Scientist: The binder covers a helix and neighbouring loops on a YceI family protein from Bacteroidota. It is a 64-residue minibinder that meets this surface with two helices.

Target: MKNIFLIFTTLFLFSLSAGAQNFITKNGKISLFSKTDAENIDAVNNQAVSVINTQTGSVAFSVLVNGFLFKKALMQEHFNENYLESGKYPKATFKGSIVDMSKVDFKKDGSYNVTVTGDLNMHNVTNKVTVPAVIVVKGNSLSANTTFKVKLDDYKIAVPKVVENNISKTIELKVDCNYEAR

Starting binder: SEELRRLRRIADALVKLYRELRDAKAKAGGETREELKKMRFETVAMWKRVYYLVNRVEEEEARQ

Folding the sequences together gives this model.
């Protein structure tokens, strides 16, 4: 009890004294979008967990696949069963870093264009992605956003040939997160 | 309207078919399983077409 309390207090004070090293959200927004003549993917997840370490530039995400909400229940069921197979592979994760830390000053309010690279695991397949991101610093809070595309083939997501020409093979991901200092 | 009600019933029937095809696919193997998977994707394509018609009729009736 006493040792656990002291460790927790020390970590909190260290974060305050060094400036906020970790910025966290449990309500990160990830949107999926693909529009074709035959099928639309249009879904939002507002429960992504993400951490940015401003000293190291470390970036991590974790999200439950079955948390992507579609406007139509059939499309949500279809996506979970036939695209990401959320029953077998319940999470998508990202682990990477801001590669150009010199382009962002976390102690100065402003908007900064950075590059993030890391490993995206989706459908139990890991691929390295490199994406542009915008980090907005305002006081003790951060926001981050990015938009990028993934190919279904890169994550071993196969669609039957009978519908292949009517379904997009890429999905656009849009990430919008607001972080609080921890 | 009766047109909208019929289209919505058709959409509901397609959802039911989709789920019955899932249950049949889960118990099947080989070629039968692959054909059932194709039918599930085709059912979604048909469902999307029906839902397009629902939206068009709703818009038309709203302009009246």
């Amino acid at each position: 009890m006493k040792n656990i309390f002291l460790i927790f207090t020390t970590l909190f004070l260290f974060s305050l004294s060094a400036g906020a090293q970790n910025f966290i959200t449990k309500n990160g927004k990830i949107s999926l979008f693909s529009k074709t003549d035959a099928e639309n993917i249009d879904a939002v997840n507002n429960q992504a967990v993400s951490v940015i370490n401003t000293q190291t530039g470390s970036v991590a995400f974790s999200v439950l696949v079955n948390g992507f909400l579609f406007k139509k229940a059939l499309m949500q069921e279809h996506f979970n069963e036939n695209y990401l197979e959320s029953g077998k592979y319940p999470k998508a994760t990202f682990k990477g870093s801001i590669v150009d830390m010199s382009k962002v000053d976390f102690k100065k309010d402003g908007s900064y264009n950075v590059t993030v690279t890391g490993d995206l695991n989706m459908h139990n397949v890991t691929n390295k992605v490199t994406v542009p991101a915008v980090i907005v610093v305002k006081g003790n809070s951060l926001s981050a956003n990015t938009t990028f595309k993934v190919k279904l083939d890169d994550y071993k997501i196969a669609v039957p040939k009978v519908v292949e020409n009517n379904i997009s093979k890429t999905i656009e991901l849009k990430v919008d997160c607001n972080y609080e200092a921890r | 309207s009766e047109e909208l009600r019929r289209l919505r019933r058709i959409a509901d029937a397609l959802v039911k078919l989709y789920r019955e095809l899932r249950d049949a696919k889960a118990k099947a193997g080989g070629e039968t399983r692959e054909e059932l998977k194709k039918m599930r994707f085709e059912t979604v394509a048909m469902w999307k077409r029906v839902y397009y018609l629902v939206n068009r009729v709703e818009e038309e009736e709203a302009r009246q």

What is that surface like?

Colleague: The target helix presents nonpolar Leu74 and Met75 beside polar Glu77, His78, Glu81 and Asn82. One target loop carries acidic Asp37 and Glu39, another hydrophobic Pro160, Val162 and Val163. Every structure and binding effect here is computed, not measured.

Scientist: On binder helix 2, Lys48 hydrogen-bonds to target Asn40 and the Thr36 and Asp37 backbone. What affinity change is expected for Lys48→Leu?

Colleague: None to speak of, so the start remains the running best. The binder shifts and leucine meets target Asn166 and Ile167, perhaps offsetting the lost hydrogen bonds.

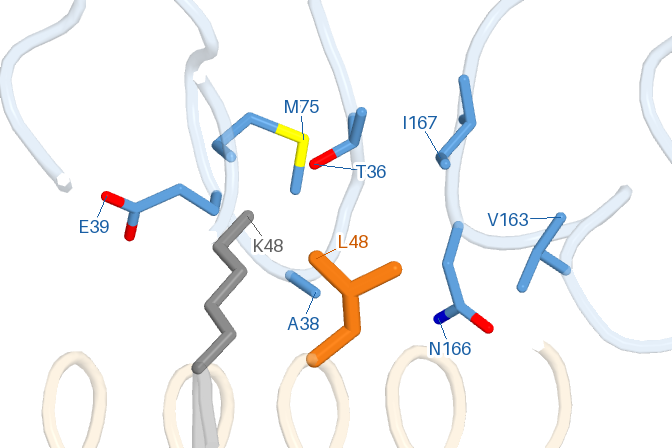
Lys48→Leu, with the old side chain gray, the new one orange and target residues, including Glu39, Asn166 and Ile167, blue. In every panel, a dashed line is a polar contact in that particular model; the text follows the consensus of the predictions, so the two can differ.

Scientist: Binder Val44, also on helix 2, rests against target His78. Your verdict on Val44→Ala: tighter, looser or the same?

Colleague: Looser, by prediction. Alanine still touches that histidine, but probably fills the space less well.

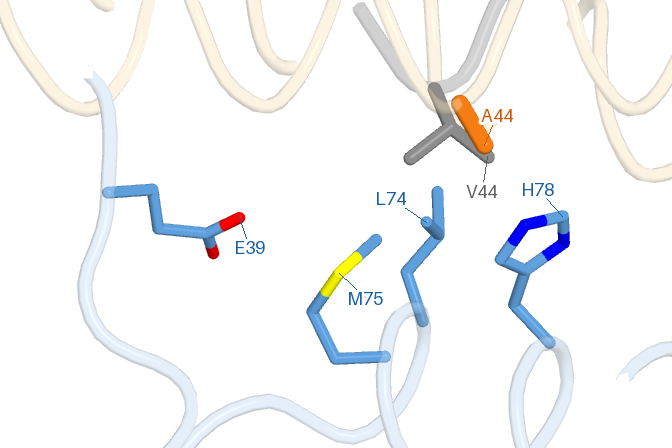
Val44→Ala beside target Leu74, Met75 and His78.

Scientist: At that same histidine contact, what's Val44→Arg likely to do to binding?

Colleague: It is predicted to diminish it greatly, so valine stays. No reliable bound arrangement emerges; a long, charged side chain presumably fits poorly here.

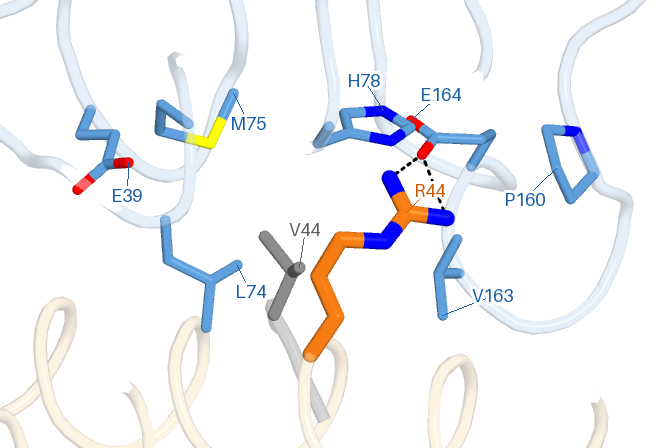
Val44→Arg with target Glu39, Leu74, Met75 and His78.

Scientist: The next mutant is Val15→Thr/Arg19→Gln/Lys38→Arg/Lys48→Trp. On binder helix 1, Val15 touches target Leu74 and Arg19 pairs with target Glu77; on helix 2, Lys38 meets the hydrophobic loop and Lys48 the acidic one. Would it hold more firmly?

Colleague: No, about as firmly in the prediction, and it isn't kept. The binder shifts, and its Trp48 reaches target Met75, Val163 and Ile167. That may balance losing the salt bridge at 19 and the contacts at 38.

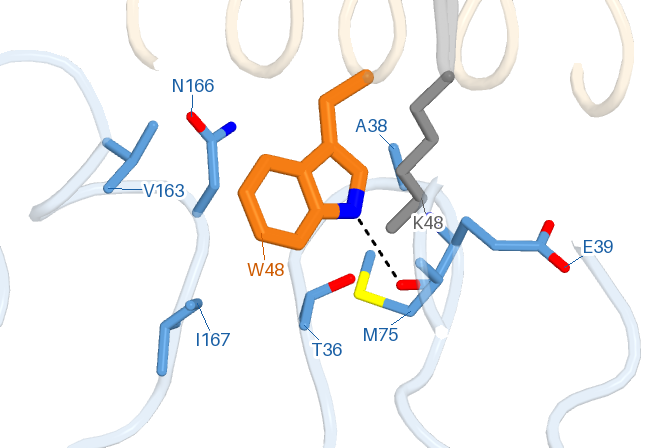
Lys48→Trp with target Glu39, Met75, Val163 and Ile167.

Scientist: Binder Phe41, on helix 2, nestles among target His78, Asn82, Val159, Pro160, Val163 and Ile167. True or false: Phe41→Thr would boost affinity.

Colleague: False; predicted affinity falls sharply, and the binder cannot be placed with confidence. Threonine is probably too small to bridge the target's helix and hydrophobic loop.

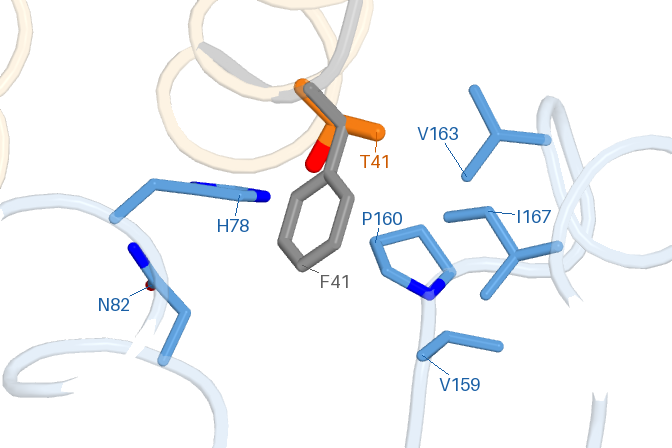
Phe41→Thr laid onto the earlier design's pose, with target His78, Asn82 and Pro160.

Scientist: Next door, binder Arg40 forms a salt bridge with target Glu81. What change is expected from Arg40→Gln?

Colleague: A large increase in predicted affinity, making this the running best. Glutamine hydrogen-bonds to target Asn82, while binder Lys25 takes over the salt bridge and also bonds to that asparagine. A shorter, neutral amide may suit this polar network better.

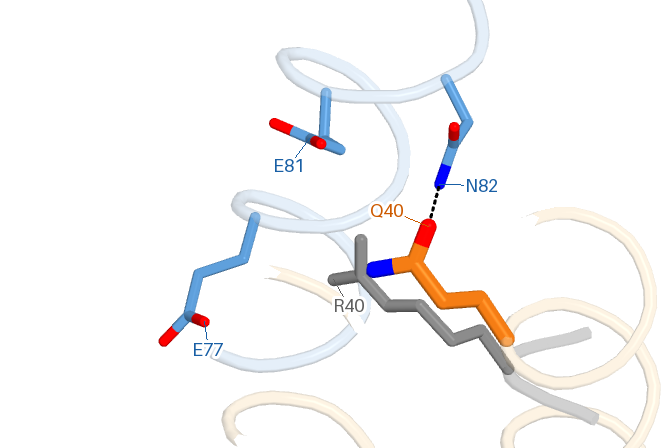
Arg40→Gln with target Glu77, Glu81 and Asn82.

Scientist: Binder Tyr18, on helix 1, touches target Leu74 and hydrogen-bonds to target His78 and Asn82. Is Tyr18→Trp tighter, looser or the same?

Colleague: Tighter, as modelled, and it joins Gln40 in the running best. Tryptophan keeps the histidine bond and lies across target Leu74, Glu77, His78 and Glu81. Its broader ring probably more than repays the lost asparagine bond.

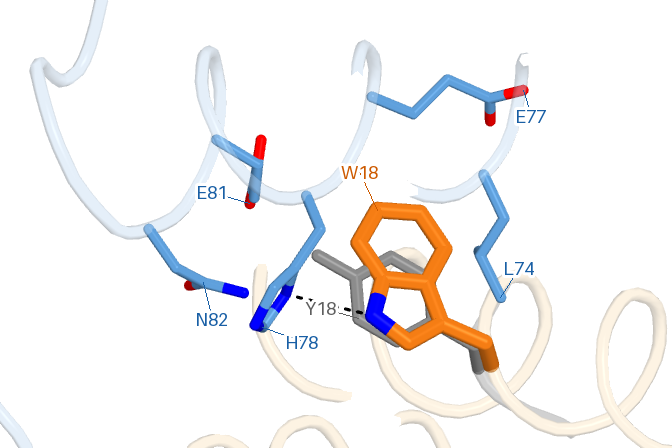
Tyr18→Trp with target Leu74, Glu77, His78 and Glu81.

Scientist: Binder Lys48 now only grazes target Ala38, Glu39 and Asn40. What's Lys48→Leu likely to do in this setting?

Colleague: Likely nothing to predicted binding, so lysine stays. Leucine touches target Thr36, and binder Asn55 gains a hydrogen bond to target Glu39. The contacts don't explain why no benefit follows.

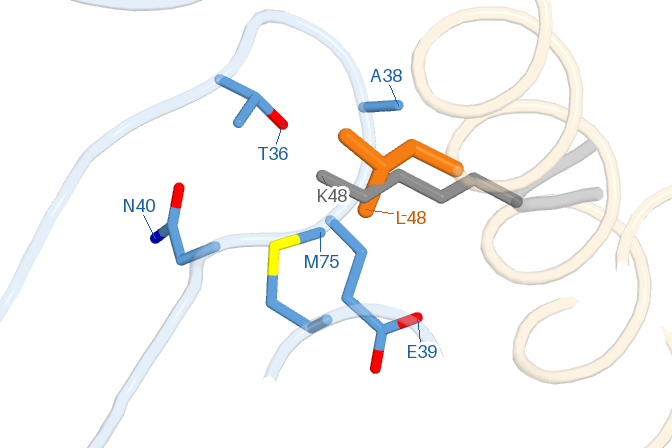
Lys48→Leu with target Thr36, Ala38, Glu39 and Asn40.

Scientist: Take Trp18→Tyr/Gln40→Met/Phe41→Asp/Lys48→Trp. The first two positions meet the target helix, the third spans helix and hydrophobic loop, and the fourth skims the acidic loop. Would the grip be firmer?

Colleague: No, it is predicted to be far weaker. Binder Asp41 hydrogen-bonds to target His78 and Asn82 but gives up most of the ring's packing. That is a plausible cause, given the threonine mutant, though the other edits may contribute.

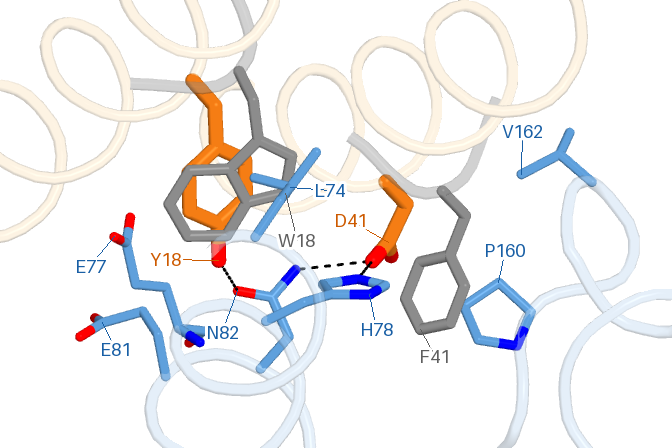
Trp18→Tyr/Phe41→Asp with target Glu77, His78, Asn82 and Pro160.

Scientist: Binder Val15 touches target Leu74, Glu42 touches target Val162, and Tyr51 hydrogen-bonds to target Lys72; binder Lys27, on helix 1, has no steady partner. True or false: Val15→Thr/Lys27→Ile/Glu42→Ile/Tyr51→Gln would raise affinity.

Colleague: False; computed affinity goes down. Binder Ile42 keeps the valine contact, but Thr15 and Gln51 scarcely reach their partners, and binder Val44 loses target Leu74. Thinner packing around that leucine may be responsible.

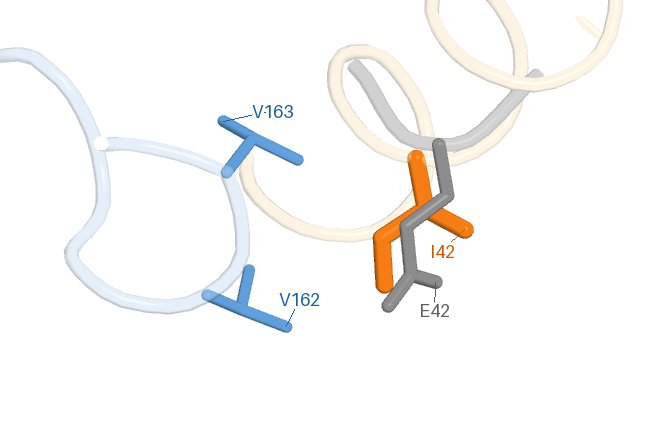
Glu42→Ile beside target Val162 and Val163.

Scientist: Binder Phe41 still spans helix and loop, now touching target Tyr83 too. What is the expected affinity change for Phe41→Val?

Colleague: A large predicted decrease. Valine reaches only target Pro160, suggesting that being hydrophobic is not enough without the ring's size and shape.

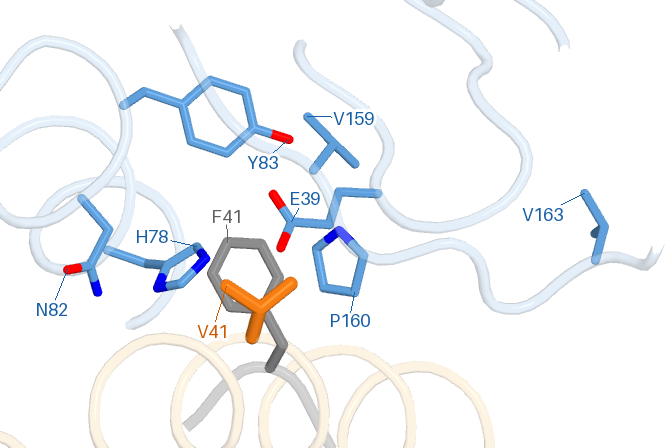
Phe41→Val with target His78, Asn82, Tyr83 and Pro160.

Scientist: Binder Trp18 covers the target helix, Lys37 brushes target Asn82, and binder Lys38 and Glu42 meet the hydrophobic loop. Your verdict on Trp18→Leu/Lys37→Arg/Lys38→Phe/Glu42→Ile?

Colleague: Much looser, by prediction. Binder Arg37 and Phe38 gain loop contacts, but Leu18 reaches only target Leu74. The binder shifts, and its Val15 and Arg19 lose their partners, so the gains probably cannot replace helix 1's hold.

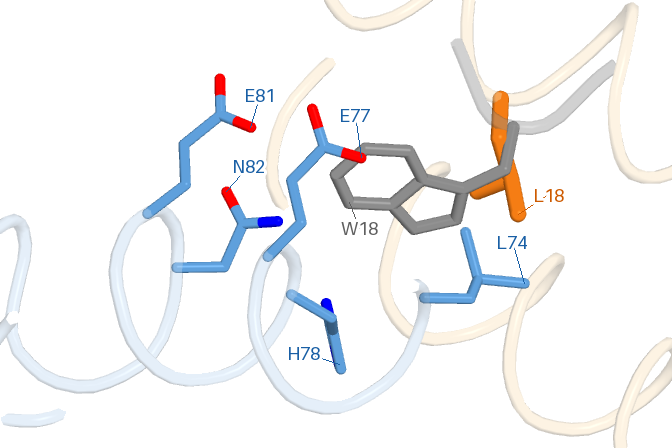
Trp18→Leu with target Leu74, Glu77, His78 and Glu81.

Scientist: Along binder helix 2, Glu42 touches target Val162, Lys48 skims the acidic loop, Tyr51 bonds to target Lys72, and Tyr52 has no lasting contact. What's Glu42→Ile/Lys48→Leu/Tyr51→Gln/Tyr52→Asn likely to do?

Colleague: It is predicted to enhance binding, and all four edits enter the running best. Binder Leu48 meets target Thr36 and Ile41, binder Asn52 and Asn55 hydrogen-bond to target Glu39, and binder Arg49 pairs with target Asp37. Engaging that loop may outweigh the faded lysine contact, but no single edit can take the credit.

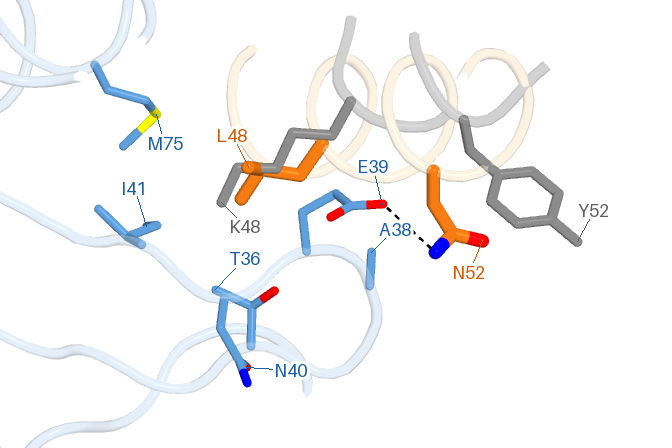
Lys48→Leu/Tyr52→Asn with target Thr36, Ala38, Glu39 and Ile41.

Scientist: Binder Gln40 hydrogen-bonds to target Asn82. With Gln40→Leu, would the binder hold on more firmly?

Colleague: No, less firmly as modelled. Leucine touches the asparagine but its side chain cannot hydrogen-bond, and binder Leu48 loses its packing. Either could contribute.

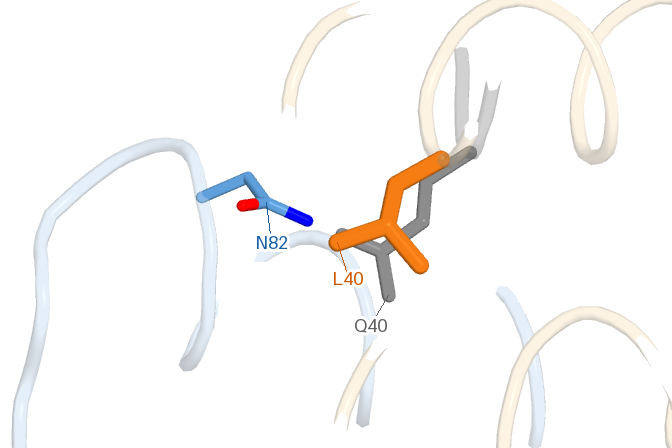
Gln40→Leu beside target Asn82.

Scientist: Binder Val15, Trp18 and Lys37 meet the target helix, while Trp47, on binder helix 2, covers target Lys72, Leu74 and Met75. True or false: Val15→Trp/Trp18→Arg/Lys37→Gln/Trp47→Phe would boost affinity.

Colleague: False; predicted affinity drops steeply. Binder Arg18 pairs with target Glu77 but misses target His78, and binder Phe47 retains only target Leu74. Reduced aromatic coverage and lost salt bridges from binder Arg19 and Lys25 are likely contributors.

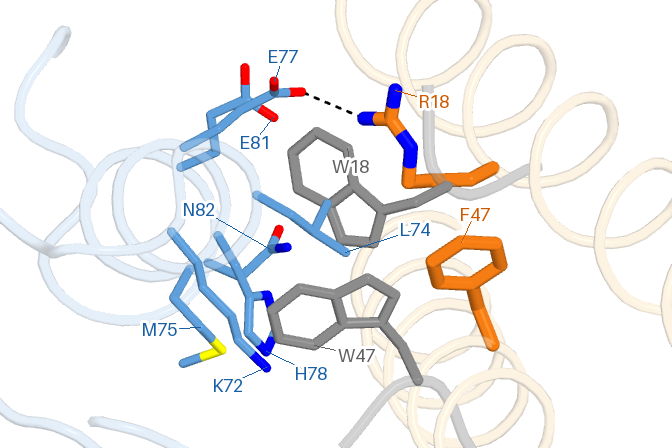
Trp18→Arg/Trp47→Phe with target Lys72, Leu74, Met75, Glu77 and His78.

Scientist: Back at binder Gln40 and its bond to target Asn82, what affinity change is expected for Gln40→Ser?

Colleague: A predicted decrease, so glutamine stays. Serine keeps the bond, so that alone seems insufficient. Glutamine's length may help seat the helix, since the mutant also loses binder Asn52's bond to target Glu39.

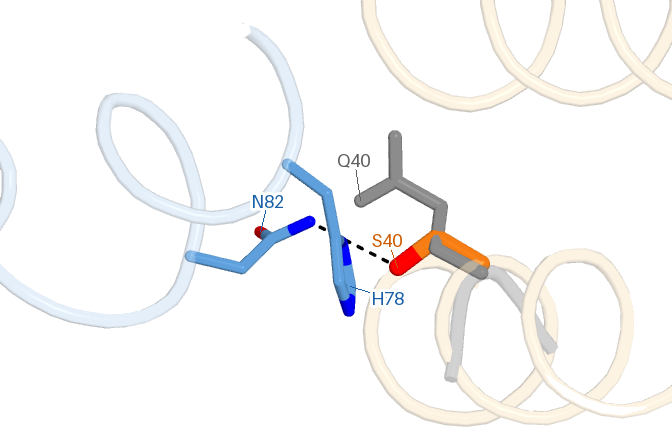
Gln40→Ser with target His78 and Asn82.

Scientist: Binder Trp18 lies across the target helix, Lys25 engages target Glu81 and Asn82, binder Lys37 touches that asparagine, and binder Ala45 grazes target Val163. Is Trp18→Arg/Lys25→Gln/Lys37→Thr/Ala45→Val tighter, looser or the same?

Colleague: Far looser in the prediction. Binder Arg18 pairs with target Glu77 and Glu81, and binder Val45 gains packing, but Gln25 and Thr37 hardly reach the asparagine. The additions apparently cannot replace the tryptophan ring and the polar network.

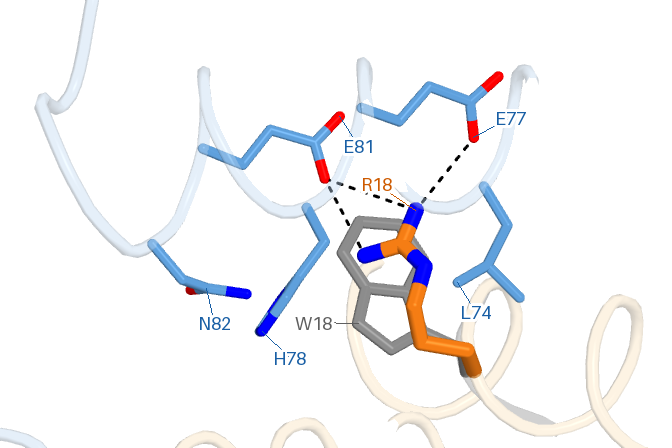
Trp18→Arg with target Leu74, Glu77, His78 and Glu81.

Scientist: Which design comes out best overall?

Colleague: The one carrying Tyr18→Trp/Arg40→Gln/Glu42→Ile/Lys48→Leu/Tyr51→Gln/Tyr52→Asn. It is predicted to bind far better than the start, with a confidently modelled interface.

Final binder: SEELRRLRRIADALVKLWRELRDAKAKAGGETREELKKMQFITVAMWLRVQNLVNRVEEEEARQ

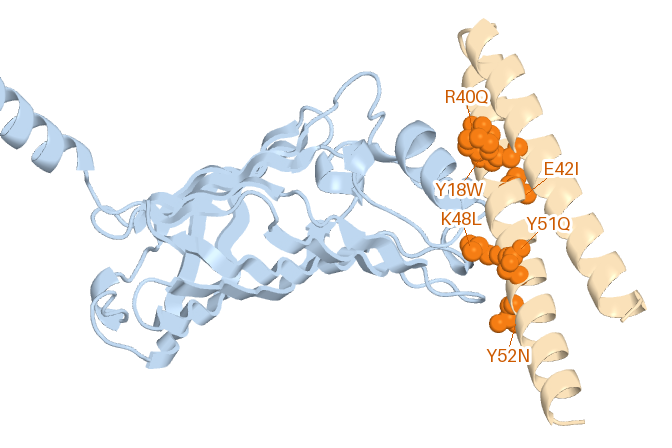
The final complex, with the target pale blue, the binder pale orange and side chains that differ from the start as orange spheres.

Scientist: So what does this target want from a binder?

Colleague: The predictions favor an aromatic core: binder Phe41 between the target's helix and hydrophobic loop, and binder Trp18 across target His78. Compact Val44 suits the space beside them. Binder Val15 and Trp47 cover target Leu74, though neither is edited alone.

Around that core, they favor glutamine at binder position 40 facing target Asn82, with binder Lys25, Arg19 and Arg22 answering the target helix's glutamates. Binder Leu48 and Asn52 suit the acidic loop region as part of a group with Ile42 and Gln51; the leucine alone makes no clear difference.

They disfavor small or charged replacements for binder Phe41, alanine or arginine at 44, and arginine, leucine or serine at 40. On the less direct evidence of combined edits, they also disfavor giving up the aromatic ring at 18, even in exchange for salt bridges.